User: The target is an ArsR family transcriptional regulator from unclassified Candidatus Bathyarchaeota.

Target sequence: MRTPLHTAIVELLAKNPSGLTDVEIYEKLKEQYEELSFNQLMKILLKLEINGIVRVTRYQKDTLKVELLTE

Starting antibody Fv, numbered sequentially along each of VH and VL: VH: EVQLVQSGAEVKKPGESLKISCKGSGYTFTRYWLGWVRQMPGKGLEWMGIIYHSGSYIRYSPSFQGQVTISADKSITTAYLQWSSLKASDTAMYYCARAVSRESLAEFALWGQGTLVTVSS VL: DIVMTQTPLSSPVTLGQPASISCRSSQSLDFEGGPDGLSWLQQRPGQPPRLLIYEGSNRASGVPDRFSGSGAGTDFTLKISRVEAEDVGVYYCMQDFHDPATFGGGTKVEIK

This is the structural model for those sequences.
Amino acid sequence: MRTPLHTAIVELLAKNPSGLTDVEIYEKLKEQYEELSFNQLMKILLKLEINGIVRVTRYQKDTLKVELLTE
Amino acid sequence: EVQLVQSGAEVKKPGESLKISCKGSGYTFTRYWLGWVRQMPGKGLEWMGIIYHSGSYIRYSPSFQGQVTISADKSITTAYLQWSSLKASDTAMYYCARAVSRESLAEFALWGQGTLVTVSS
Amino acid sequence: DIVMTQTPLSSPVTLGQPASISCRSSQSLDFEGGPDGLSWLQQRPGQPPRLLIYEGSNRASGVPDRFSGSGAGTDFTLKISRVEAEDVGVYYCMQDFHDPATFGGGTKVEIK
């Protein structure tokens, strides 16, 4: 059984403490999650933000920067 | 008393600019996706685009990219839809709508009453 | 863009009888064991749309239990178990799993 997507995102961000863009996260994850859509990634990132696990900020036009919150 | 209240009907001529508004109340405005939906007379619904974090993220349907501007002012909990130069084909009802939950993008549960825009010579 | 095809285009129904509306997406909406991002809307004449069902099968707040959504993959169904006069209107399926979000063309339910 594959790692849950929210866990895979947290692990990826932990390896990249300065953060990743939404596009970078999508590209890295679609290798394991062939059916992953960009909208599904956005929904999971919002869920992680609501739960205080990540911070989501605007990076460039139409691109978001995502950072893991450590506490 | 969670609601979205849109600005009133507009009658415009081709080439004029227009900015219509959608004011949210009774919920945390910055924590929900809000979208705009067009309905041309006698036609179905068309997804135009969505906005989050009062402009931190805006995504347009390709059909509307470059045709309209979506924006928001969080200080007055208001979203906007704007045209720089209206065409007769922009005549339609325009709805704003808020996602059903903070975890949802465009499954819209809360709807404004609609703003009828009429563009004619 | 994902095409959402609704059938029938029009569904005249006798009061108290069931109605069934089909929606087919041009690509799968399944993720992690179920449909994601499929919703059903009702638009009564002269009114804004109203959310009936989200995430394939969850009824929105205040929606009577005579409305139910089902399906997975590319095939989805909205059922009204006993049509009432207030159910007259146009019903839309919609997906936001793929970018951009897209609506079906609508199904008109009317009393015959």

Reply: All structures and binding effects here are computed predictions, not experimental measurements.

User: VH His53 hydrogen-bonds to target Glu49. Is it true that a variant with tyrosine in its place binds more poorly than the starting baseline?

Reply: No, predicted binding is comparable. The tyrosine makes no lasting contact, and VH Tyr52 also loses its hydrogen bond to target Glu49, so both bonds seem dispensable.

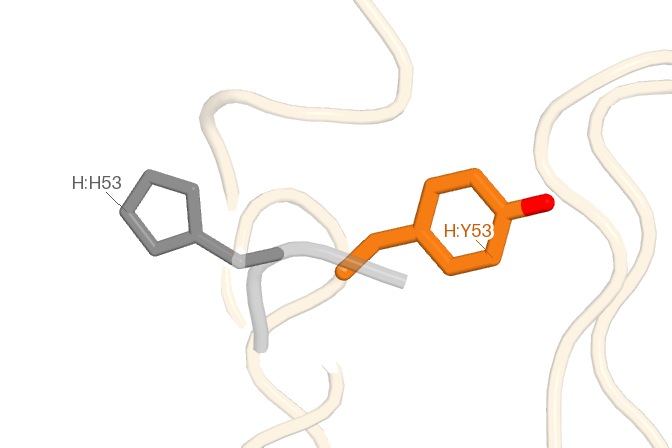
Tyrosine (orange) in place of VH His53 (gray), with the old binder overlaid on the new pose and no target residue, otherwise blue, near enough to draw. Throughout, dashed lines are the polar contacts of just the one model drawn; the text follows the consensus of the predictions, so the two can differ.

User: Assume alanine in place of VL Asp36, which forms a salt bridge with target Lys43. Is binding predicted to drop?

Reply: No, it is predicted to stay level. The bridge goes, but among other shifts VL Glu32 pairs with target Arg2, which may compensate.

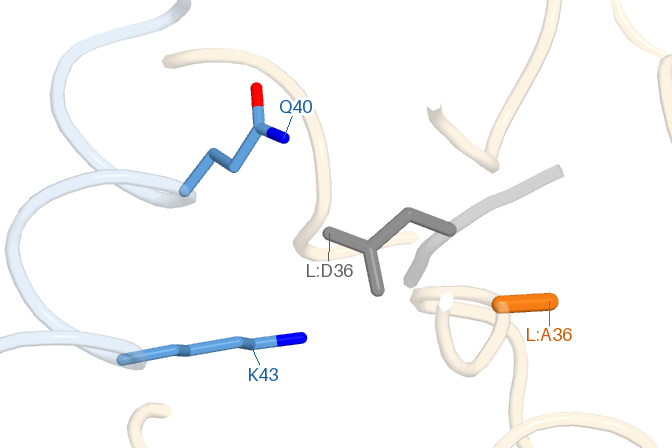
Alanine in place of VL Asp36, with target Gln40 and Lys43.

User: VH Tyr52 rests against target Leu46 and hydrogen-bonds to Glu49. Would phenylalanine in its place tighten or loosen the grip?

Reply: Neither, by prediction. The ring still meets target Leu46, suggesting that the missing hydroxyl contributes little.

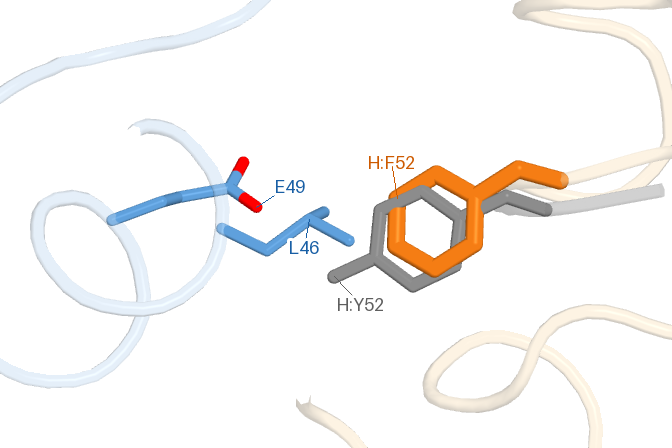
Phenylalanine in place of VH Tyr52, with target Leu46 and Glu49.

User: VH Ser56 grazes target Arg58 and Leu64. Is threonine in its place an upgrade or a downgrade?

Reply: A sideways move in predicted binding. Threonine only brushes target Arg58, and the VH Gly55 backbone loses its hydrogen bond to that residue at no evident cost.

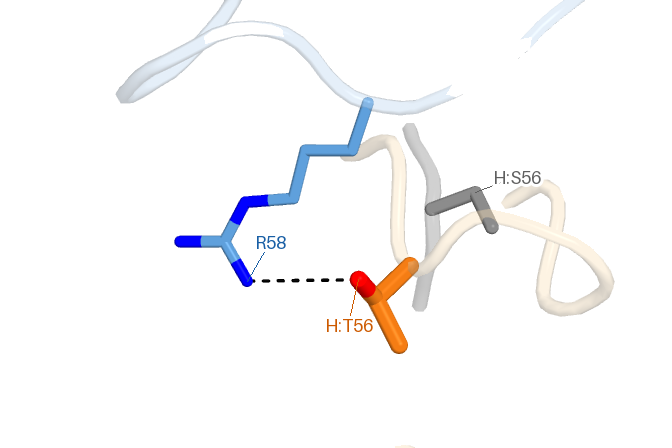
Threonine in place of VH Ser56, with target Arg58.

User: VL Gly37 lightly touches target Lys43. Explain whether asparagine in its place gains or loses affinity.

Reply: Neither; computed affinity is conserved. Asparagine hydrogen-bonds to target Lys43 while VL Asp36 loses its bridge there, plausibly an even trade. VL Glu32 pairs with target Arg2 but also nears the like-charged Glu35.

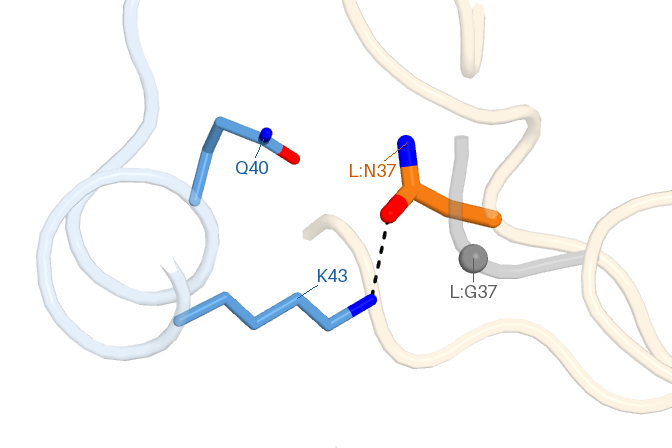
Asparagine in place of VL Gly37, with target Gln40 and Lys43.

User: My colleague thinks glutamine in place of VH Ser56, which skims target Arg58 and Leu64, weakens binding. Does it?

Reply: No, modelled binding is comparable. The longer side chain lies against target Arg58, perhaps offsetting the lost bond between that arginine and the VH Gly55 backbone.

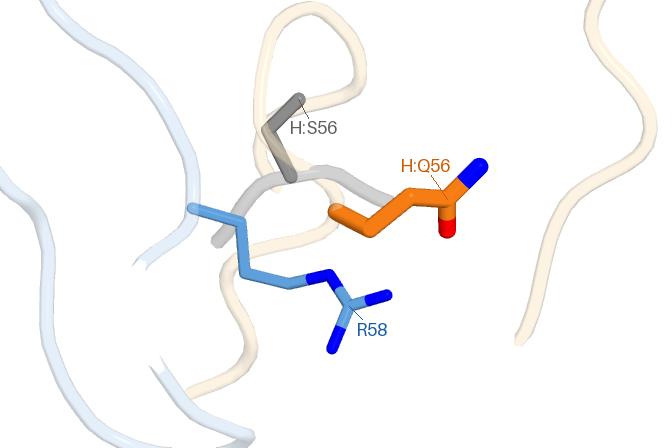
Glutamine in place of VH Ser56, with target Arg58.

User: Assume aspartate in place of VH Arg31 and glycine in place of VH Arg102. The former arginine bridges to target Glu49, and the latter leans on target Ile50. Does binding drop?

Reply: Yes, it is predicted to drop sharply, so the baseline stays. No reliable bound arrangement emerges, leaving the new contacts unknown. Aspartate may repel target Glu49, and glycine may remove packing and loosen its loop, but neither mutation can be blamed alone.

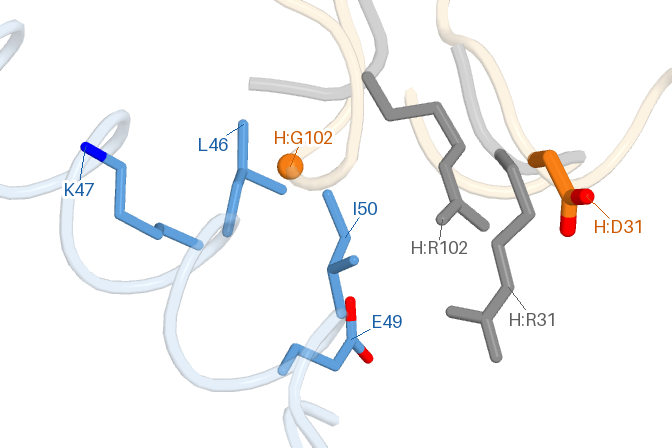
Aspartate in place of VH Arg31 and glycine in place of VH Arg102, overlaid on the earlier pose with target Leu46, Lys47, Glu49 and Ile50.

User: VH Ile58 just reaches target Asp62. Would tyrosine in its place tighten or loosen the grip?

Reply: Neither is expected. Tyrosine only grazes target Lys61 and Asp62, probably too peripheral to help. The hydrogen bonds from VH Tyr52 and VH Gly55 disappear without apparent penalty.

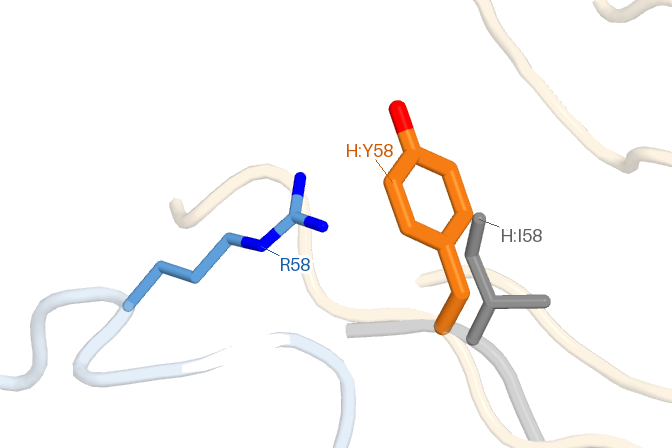
Tyrosine in place of VH Ile58, with target Arg58.

User: The VH Gly55 backbone hydrogen-bonds to target Arg58. Is lysine in its place an upgrade or a downgrade?

Reply: A predicted upgrade, and the new baseline. Lysine forms a salt bridge with target Glu49, rests on target Val56 and hydrogen-bonds to its backbone, while VH Ser56 takes over the bond to target Arg58. Filling the space glycine leaves empty probably outweighs the contacts lost elsewhere.

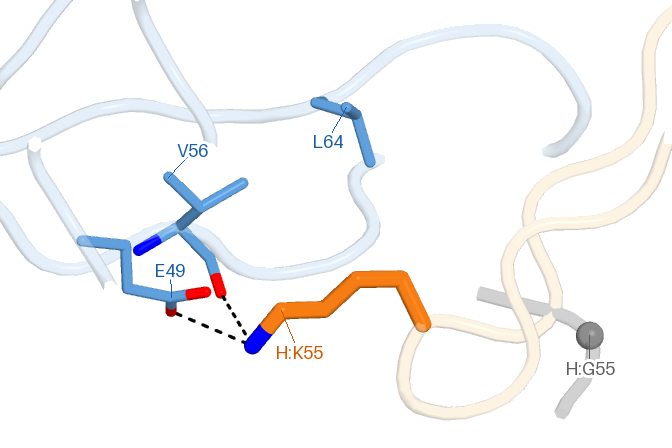
Lysine in place of VH Gly55, with the old binder overlaid on the new pose beside target Glu49, Val56 and Leu64.

User: Take arginine in place of VH Lys55, which engages target Glu49 and Val56, plus glutamine in place of VL Phe97, which touches and backbone-bonds to target Ser37. Is affinity gained or lost?

Reply: Neither; predicted affinity holds, and the baseline is unchanged. Arginine keeps lysine's contacts and reaches target Leu64. Glutamine keeps the backbone bond, meets target Gln40 and hydrogen-bonds to Lys43. VL Phe31 slips off target Glu35 and Leu36, however, so gains and losses may cancel.

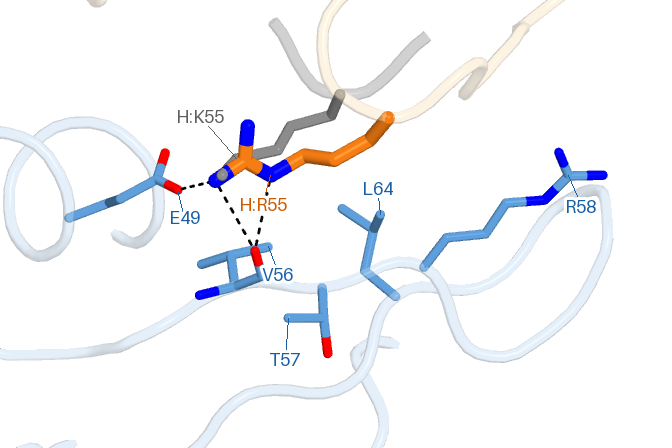
Arginine in place of VH Lys55, with target Glu49, Val56, Arg58 and Leu64.

User: Consider methionine in place of VL Gly34, which has no stable contact, with aspartate in place of VL Phe97, which sits against target Ser37. Does this variant bind more poorly?

Reply: No, it is predicted to bind more strongly and becomes the baseline. Methionine lies across target Gln40, Lys43 and Ile44. Aspartate retains the backbone bond to target Ser37, touches Gln40 and replaces VL Asp36 as a salt-bridge partner of target Lys43. Added nonpolar packing and charge pairing could both help, but their shares cannot be separated.

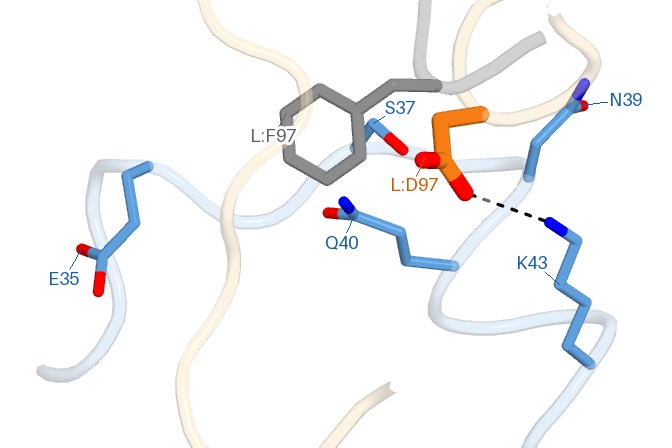
Aspartate in place of VL Phe97, with target Ser37, Gln40 and Lys43.

User: Assume tryptophan in place of VH Lys55, which now bridges to target Glu49, bonds to the Val56 backbone and touches Val56 and Leu64. Is binding predicted to drop?

Reply: No, it is predicted to rise, and this mutation is carried forward. Tryptophan nestles against target Leu45, Leu46, Glu49, Val56 and Leu64, and hydrogen-bonds to Glu49. Covering this largely hydrophobic patch between helix and strands seems worth more than the salt bridge.

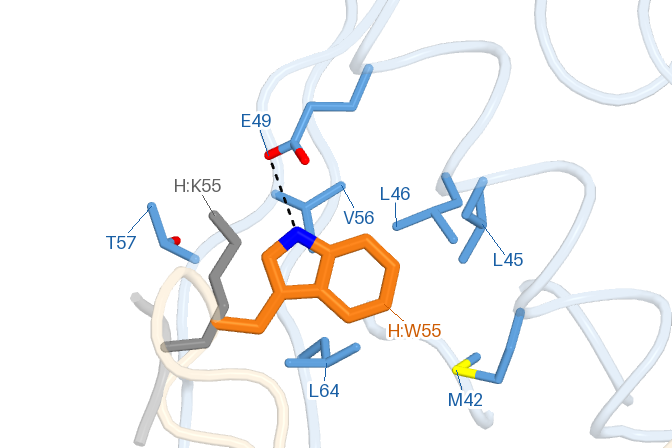
Tryptophan in place of VH Lys55, with target Leu45, Leu46, Glu49, Val56 and Leu64.

User: Would tyrosine in place of VH Trp55, which covers that patch, tighten or loosen the grip?

Reply: Loosen it, by prediction, so tryptophan stays. Tyrosine still bonds to target Glu49 and touches Val56 and Leu64, but misses Leu45 and Leu46. VH Tyr52 also loses target Leu46. The smaller ring probably cannot span the patch.

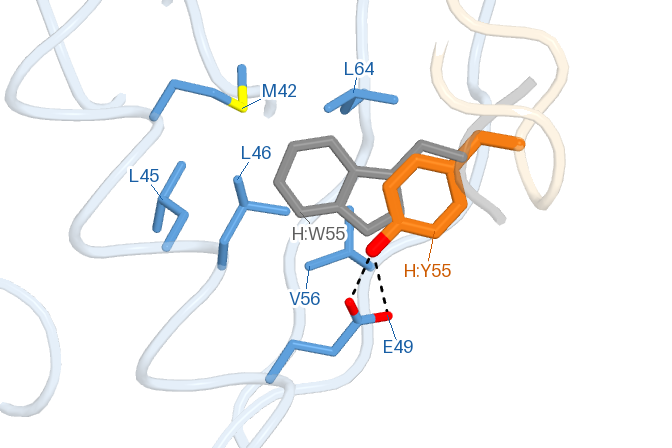
Tyrosine in place of VH Trp55, with target Leu45, Leu46, Glu49, Val56 and Leu64.

User: VL Asp30 makes only glancing contact with target Gln40. Is glycine in its place an upgrade or a downgrade?

Reply: A computed upgrade, which becomes the baseline. The glycine backbone hydrogen-bonds to target Gln40, perhaps because flexibility or the removed charge lets the loop settle closer. Elsewhere, VH Glu103 gains contact with target Ile50, while VH Leu105 leaves target Met42.

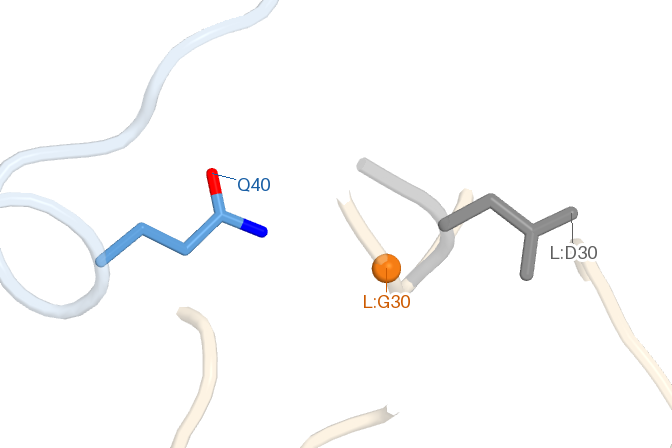
Glycine in place of VL Asp30, with target Gln40.

User: Take valine in place of VL Gly37, which brushes target Lys43, and glycine in place of VL Asp97, which engages target Ser37, Gln40 and Lys43. Explain whether affinity is gained or lost.

Reply: The variant loses predicted affinity, so neither mutation is kept. Valine rests against target Lys43, but glycine retains only the backbone bond to target Ser37, and VL Gly30 loses its bond to target Gln40. The missing salt bridge may matter, though valine could also distort its loop.

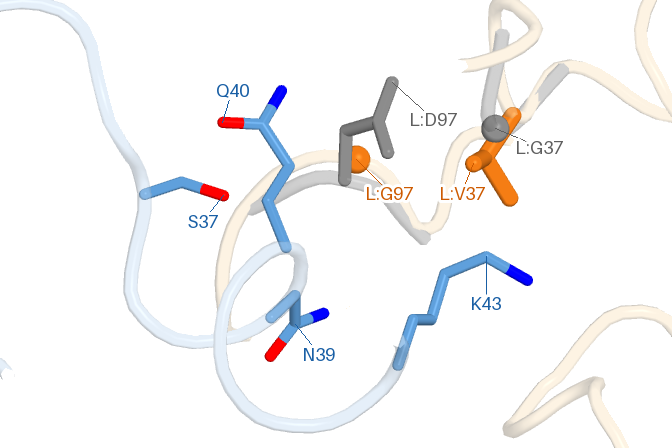
Valine in place of VL Gly37 and glycine in place of VL Asp97, with target Ser37, Asn39, Gln40 and Lys43.

User: Which design is best overall?

Reply: The one with tryptophan in place of VH Gly55, glycine in place of VL Asp30, methionine in place of VL Gly34 and aspartate in place of VL Phe97. Its predicted binding is far better than the starting design's, with a confidently modelled interface.

Its sequence: VH: EVQLVQSGAEVKKPGESLKISCKGSGYTFTRYWLGWVRQMPGKGLEWMGIIYHSWSYIRYSPSFQGQVTISADKSITTAYLQWSSLKASDTAMYYCARAVSRESLAEFALWGQGTLVTVSS VL: DIVMTQTPLSSPVTLGQPASISCRSSQSLGFEGMPDGLSWLQQRPGQPPRLLIYEGSNRASGVPDRFSGSGAGTDFTLKISRVEAEDVGVYYCMQDDHDPATFGGGTKVEIK

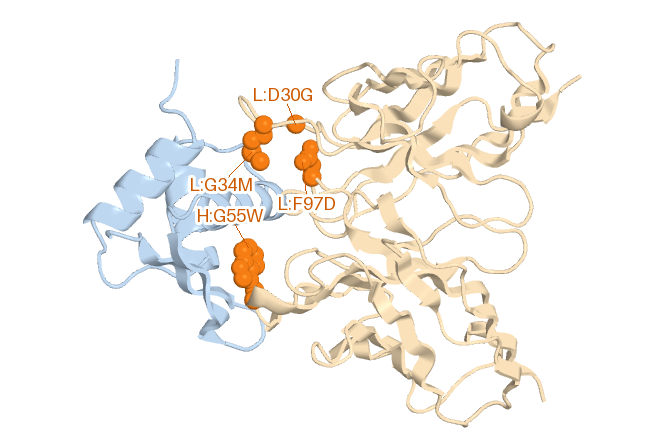
The whole final complex, with the target pale blue, the binder pale orange and side chains that differ from the start as orange spheres.

User: What does this target want from a binder?

Reply: The predictions favor a large aromatic hydrogen-bond donor at VH position 55, spanning target Leu45, Leu46, Val56 and Leu64 while bonding to Glu49. Around it, VH Arg31 pairs with target Glu49, the rings of VH Trp33 and Tyr52 cover target Leu46, and VH Arg102 and Glu103 meet target Ile50.

In VL, they favor glycine at 30 for a backbone bond to target Gln40, and methionine at 34 together with aspartate at 97 around target Gln40 and Lys43. VL Asp96 also pairs with that lysine, the VL Phe31 ring lies against target Leu5, Tyr33 and Leu36, and the backbone of VL 96 to 98 bonds to target Ser37 and Asn39.

The mutations tried at VH 52, 53, 56 and 58 and at VL 36 make little predicted difference. The predictions argue against shrinking VH Trp55 to tyrosine, combining aspartate at VH 31 with glycine at VH 102, or combining valine at VL 37 with glycine at VL 97.